A site that mixes exposed hydrocarbon with hydroxyls, amides and arginines asks a binder to cover nonpolar side chains while giving their polar neighbors partners to replace water. The target here, an HTH arsR-type domain-containing protein from Alphaproteobacteria, presents such a site to a 91-residue minibinder. All structures and binding effects described are computed, not measured.

Target sequence: MNASAAAKVFAELGNETRLAVLLLLIRSGKEGLSIADIQSHLEIPLSTLSFHIQALAGADLIERERHGRMVMCRPNFDVLNEAVTYLKRECCVGVPARRRQAAE

Starting binder: MELSADEKIALLMGLIAAQGADDEEYARENDEIVEEAMEEKGEEVDDIELPNSAEEGAEYIRGEKPALRKLLKEAEERGLDTLAEVIRSVL

Predicted structure:
Amino acid sequence: MNASAAAKVFAELGNETRLAVLLLLIRSGKEGLSIADIQSHLEIPLSTLSFHIQALAGADLIERERHGRMVMCRPNFDVLNEAVTYLKRECCVGVPARRRQAAE
Amino acid sequence: MELSADEKIALLMGLIAAQGADDEEYARENDEIVEEAMEEKGEEVDDIELPNSAEEGAEYIRGEKPALRKLLKEAEERGLDTLAEVIRSVL
């Protein structure tokens, strides 16, 4: 995952409702939930829910799959793990002291 | 002739999918009509064929300019200004 992809993931998570949708799907596991299931749990209107689902799908945070008439939404755990790993890999790289010399 | 509840749902959900809306006010205004249409039909979300991509959303509205003009008139009559602007943008 490059910096641009990571930035998009975290930008989309910066919406409280969208984060609630994603967390609900994460709790559901690999089977996911239908759009009707998500709406029932979060009690948000259909167009508003669809707006957030599209944003999550656009960042690859979820996948959508048609099962007959229903659309099933599943979390993309690979993308989630890559985004978390992207941040965590900075833990051991250190910060050079040059900024203190230049700024001060 | 007025748009059926099914036509309104298809067009409005197609618009949401096709525009990739980043405007919560647009989504809220869209919901005023969608929620009413669903209630009129007695349908639940699982009974509705939702577009699964921006391309599918665009297909729902392709060639539907007369229906979109009727929907625009309804949006204007309800004072749904953000929705009206979105509809105008695809006409």

In the starting model, binder helices 1 and 2 lie against the target stretch from P45 to Q54, where binder D31 hydrogen bonds to target S47 and T48. The following binder loop crosses target I35, A36 and L46 and makes backbone hydrogen bonds to target R64, R66 and R69. Each mutant is built on the template, the best design so far, and compared with it. Residues belong to the binder unless assigned to the target.

There is reason to expect that V45F makes binding to the target weaker. In the template, this loop valine rests on target I35, A36 and L46. The mutant cannot be placed reliably, so crowding by the larger ring is only a plausible explanation.

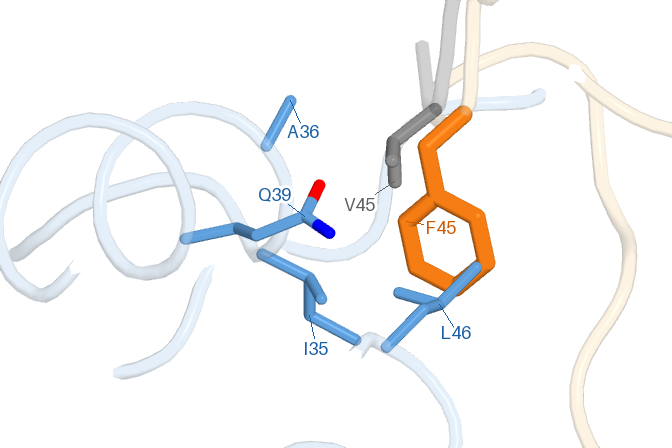
V45F beside target I35, A36, Q39 and L46, with the old side chain gray, the new one orange and target residues blue. The close-ups each come from a single predicted structure, whose polar contacts are dashed; a bond that most other predictions lack is treated as absent in the text.

The D22N/P51L mutant looks like a worse binder than the template in the prediction. Loop residues D22 and P51 only graze target F51 and R66, respectively, and the mutant's binding mode is uncertain. Such marginal contacts do not explain the decline.

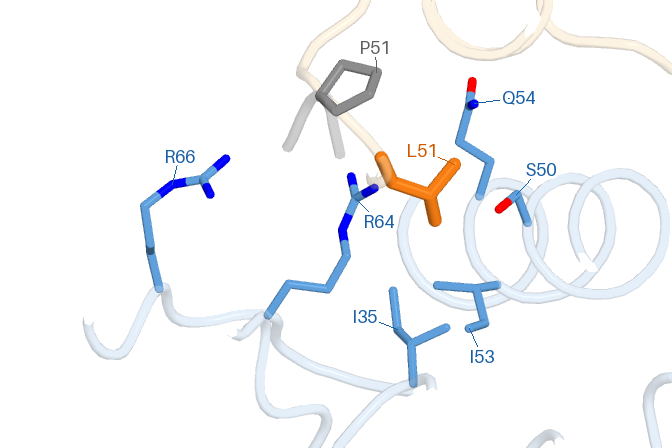
P51L overlaid on the template's pose, near target I35, S50, Q54, R64 and R66.

E35Q with V45L likely disfavors complex formation. E35 in helix 2 lies against target P45, while V45 covers the nearby nonpolar patch. No dependable arrangement emerges for the mutant, and either the lost charge or leucine's longer shape could be responsible.

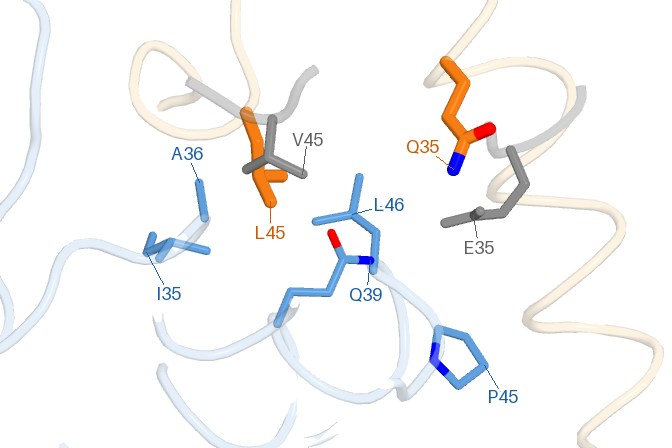
V45L and E35Q with target I35, A36, P45 and L46.

N52W is expected to make binding stronger, and this mutant becomes the template. The loop keeps its backbone hydrogen bond to target R64, and the indole adds packing against target I35, S50 and V71. The gain probably comes from covering surface that asparagine leaves unused.

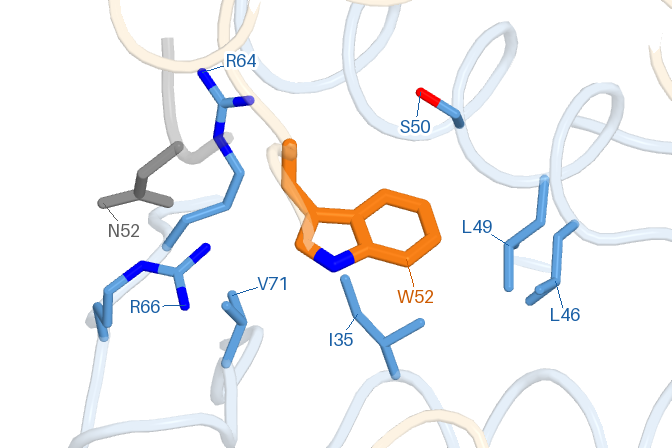
N52W among target I35, S50, R64, R66 and V71.

The E49G/E56D mutant looks, as modelled, like a far worse binder than the template. Loop residue E49 leans on target R69, and E56 in helix 3 forms a salt bridge with target R66. Glycine removes one side chain and aspartate shortens the other's reach. Either could matter, but the mutant has no trustworthy placement.

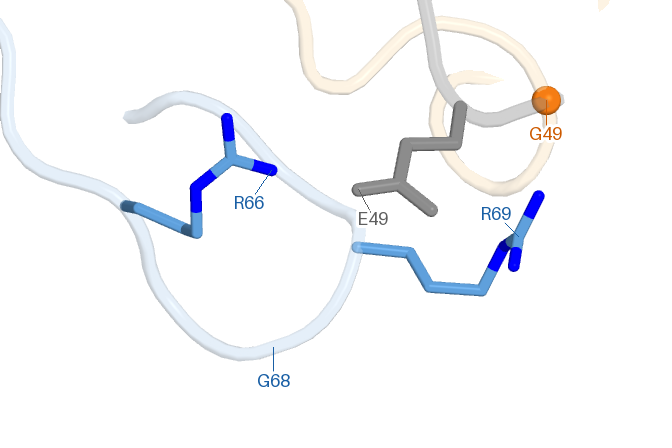
E49G beside target R66, G68 and R69.

V45P likely disfavors complex formation strongly. Valine's fit against target I35, A36 and L46 gives way to an unresolved binding mode. Proline restricts the backbone and lacks an amide hydrogen, so it may distort the loop. Taken with V45F, this suggests that nonpolar character alone is insufficient here.

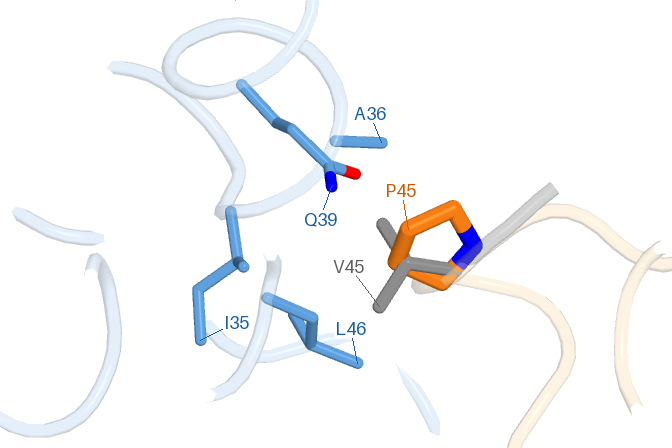
V45P facing target I35, A36, Q39 and L46.

There is reason to expect that D23P with E49N makes binding much weaker. D23 only brushes target F51, whereas E49 contacts target R69. The mutant's position is uncertain, leaving a stiffened loop and reduced negative charge near the arginine as possible causes.

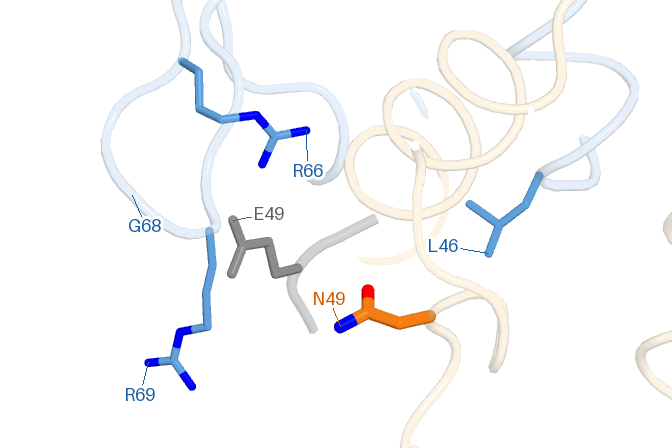
E49N overlaid on the template's pose, with target L46, R66, G68 and R69.

The V34S/P51D mutant is predicted to be a far worse binder than the template. V34 in helix 2 helps cover target L46, and P51 sits at the edge of target R66. No convincing complex results. Serine may be a poor partner for leucine, and losing proline may loosen the loop, though the effects cannot be separated.

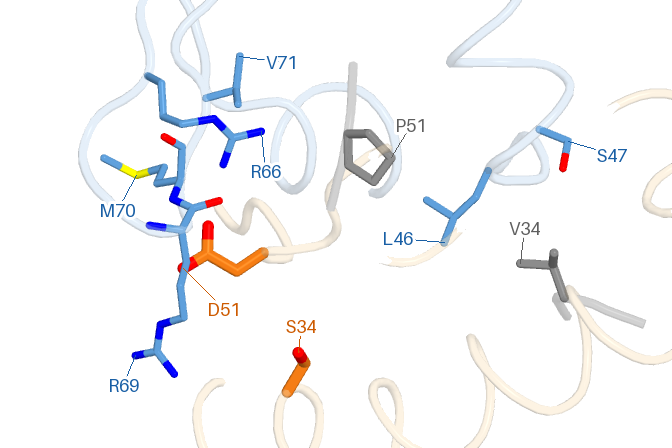
V34S and P51D overlaid on the template's pose, near target L46, S47, R66 and R69.

L50F likely disfavors complex formation. In the template, the backbone of L50 hydrogen bonds to target R66. Phenylalanine contacts target L46 but loses that bond, suggesting that fitting the ring pulls the loop out of alignment with the target strand.

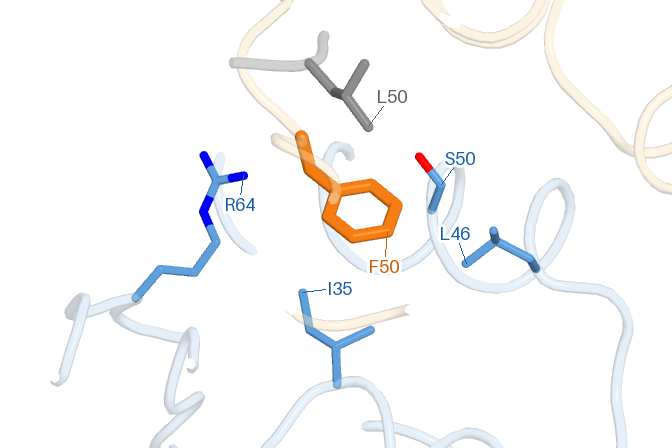
L50F with the template overlaid on the new pose, beside target I35, L46, S50 and R64.

D46A with E56I is expected to weaken binding greatly. D46 hydrogen bonds to target S34 and the backbone of target A36 and lies against target M70, while E56 pairs with target R66. Neither new side chain can make those polar interactions, which may be why the mutant finds no well-defined position.

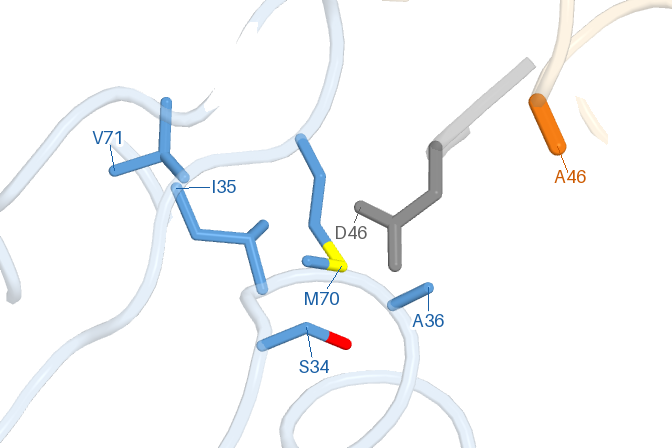
D46A overlaid on the template's pose, with target S34, A36 and M70.

The A17H/L50I mutant looks like a better binder in the prediction, and both swaps enter the template. A17 in helix 1 scarcely reaches target Q54, whereas histidine hydrogen bonds to target S50. I50 preserves the backbone bond to target R66, and A27 gains contact with target S47. The new hydrogen bond is a reasonable explanation, but neither swap is tested alone.

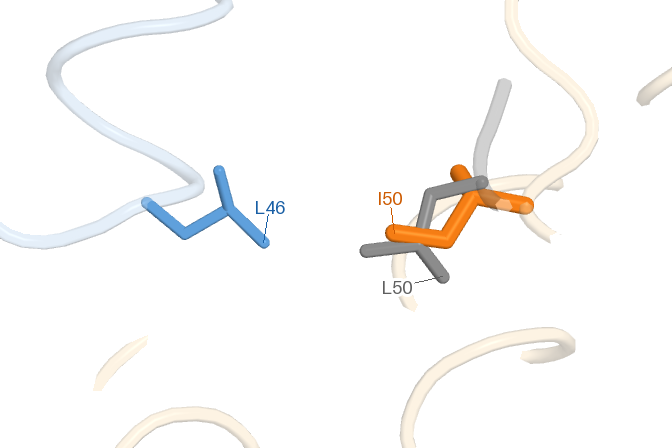
L50I next to target L46.

H17L with A21M likely disfavors complex formation by a wide margin. Leucine contacts target Q54 but gives up the hydrogen bond to target S50. Methionine turns a light touch on target F51 into packing against target S47 and F51. Elsewhere, D46 gains a bond to target S34 and A27 leaves target S47. The added contacts apparently fail to offset the losses.

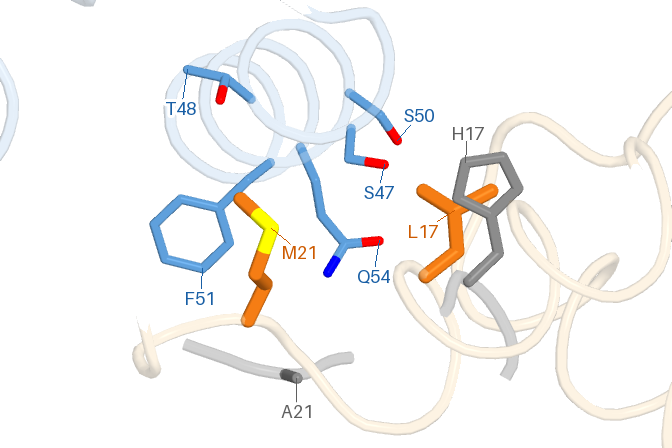
H17L and A21M along target S47, S50, F51 and Q54.

There is reason to expect that H17A with E35R makes binding much weaker. Alanine bonds to target Q54 through its backbone, but the link to target S50 disappears. E35 rests on target P45 and bonds to the backbone of target L46, whereas arginine finds no lasting partner. A27, N30 and D31 also lose interactions with target S47, suggesting that helix 2 sits less snugly.

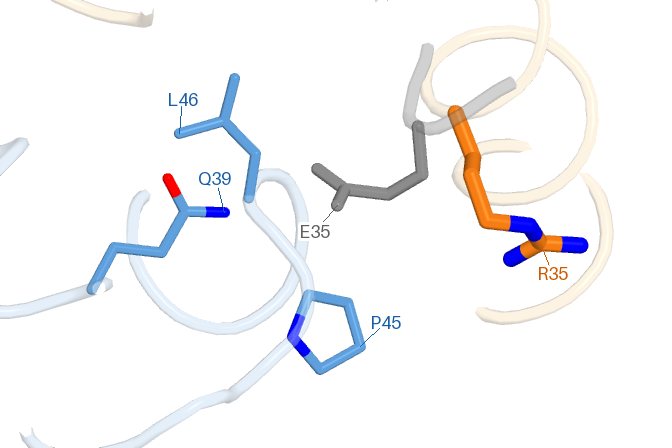
E35R near target Q39, P45 and L46.

The E56R mutant is modelled as a far worse binder than the template. The salt bridge to target R66 vanishes without replacement, and the binder shifts. D46 gains a bond to the backbone of target A36, but helix 2 loses packing against target L46 and S47. This single swap points to the value of an acid opposite target R66, where arginine would be repelled.

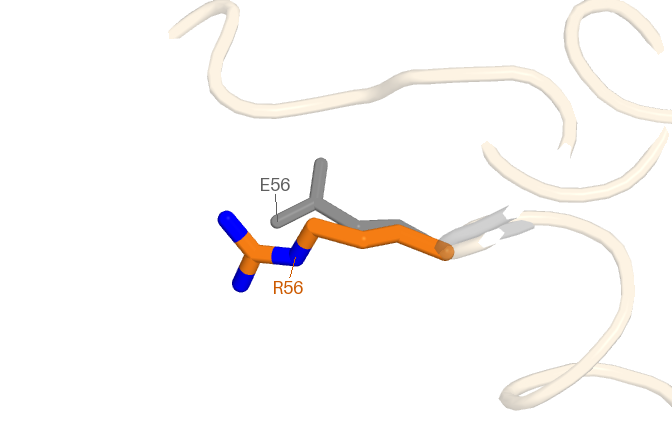
E56R with the template overlaid on the new pose and no target residue near enough to draw.

M13L with E43L likely favors complex formation strongly, and both swaps join the template. In helix 1, L13 keeps methionine's contact with target S47 but not with target L46. Position 43 has no persistent target contact before or after. H17 gains hydrogen bonds to target Q54 and I48 settles onto target L46, while A27 and N30 lose packing on target S47 and D31 loses its bond to the backbone of target L46. The benefit may come indirectly from reseating the interface, but the contacts do not show which swap drives it.

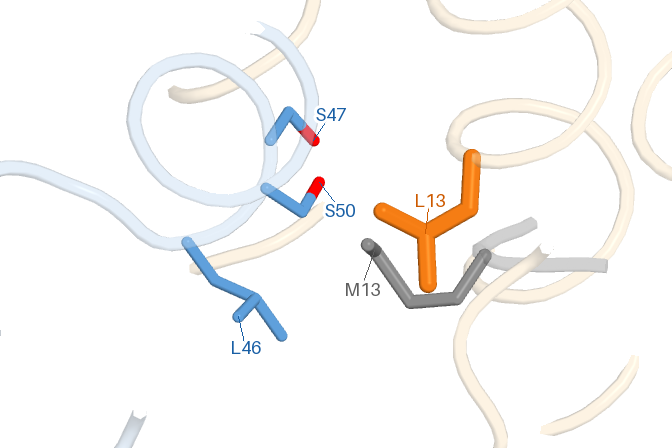
M13L beside target L46, S47 and S50.

M38E with A54L is expected to make binding much weaker. M38 in helix 2 covers target L46, and the backbone of A54 in helix 3 bonds to target Q54. The mutant cannot be positioned with any certainty. A charge against leucine, extra bulk beside a backbone bond, or both could account for this.

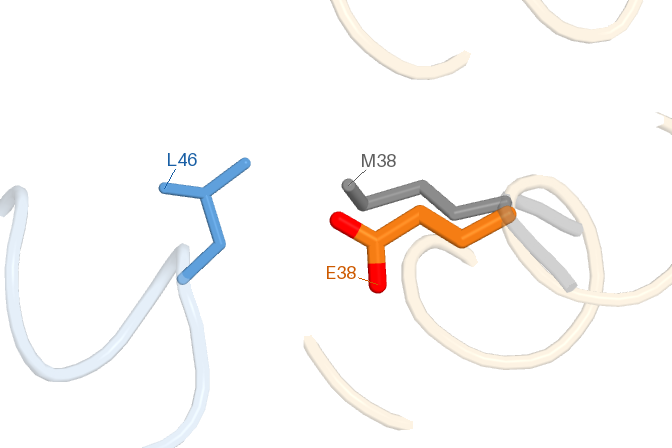
M38E next to target L46.

The H17Y/E35I mutant looks like a far worse binder in the computed comparison. Tyrosine retains packing on target S50 and Q54 and the backbone bond to the latter, but loses histidine's side-chain bonds to both. I35 of the binder still meets target P45. I16 and E24 gain contacts as L13, A21 and M38 lose theirs. The missing hydrogen bonds may matter, although the lost charge at position 35 could also contribute.

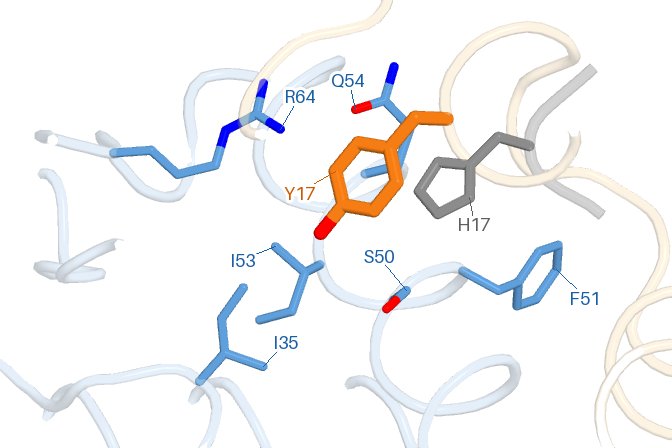
H17Y among target S50, F51, I53 and Q54.

I50W likely disfavors complex formation strongly. Tryptophan keeps the backbone bond to target R66 and extends the packing from target I35 to target L46, S50 and V71. N30 regains packing on target S47, but H17 loses packing on target S50 and a bond to target Q54, and D47 loses its backbone bond to target R69. As with L50F, an aromatic ring here seems to gain contact at the expense of hydrogen bonds.

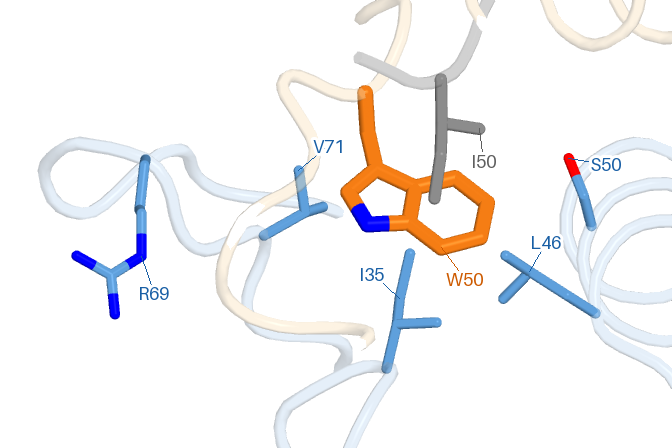
I50W amid target I35, L46, S50, R69 and V71.

The best design carries M13L, A17H, E43L, L50I and N52W. It is predicted to bind far better than the starting design, and its interface is modelled with confidence.

Final binder: MELSADEKIALLLGLIHAQGADDEEYARENDEIVEEAMEEKGLEVDDIEIPWSAEEGAEYIRGEKPALRKLLKEAEERGLDTLAEVIRSVL

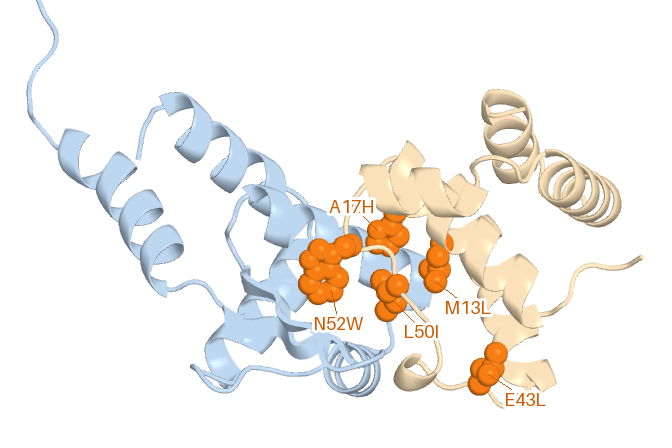
The final complex, with the target pale blue, the binder pale orange and side chains that differ from the start as orange spheres.

The predictions favor a binder that covers target I35, A36 and L46 with moderately sized nonpolar side chains, here M38, V45, I48 and I50. The loop backbone at positions 47, 50 and 52 hydrogen bonds to target R69, R66 and R64, respectively. A large aromatic is favored at position 52, where tryptophan finally lies across target R64, E65, R66 and V71. The favored polar partners are D31 for target S47 and T48, H17 for target S50 and Q54, and E56 for target R66, although D31 is never varied and H17 changes only alongside other swaps. Leucines at 13 and 43 are favored as a pair.

The predictions argue against phenylalanine or proline at 45, aromatics at 50 and a positive charge at 56. Less directly, the paired swaps caution against polar residues at 34 and 38, replacing P51, and removing the acids at 35, 46 and 49. Overall, they favor added bulk where it leaves the surrounding hydrogen bonds intact.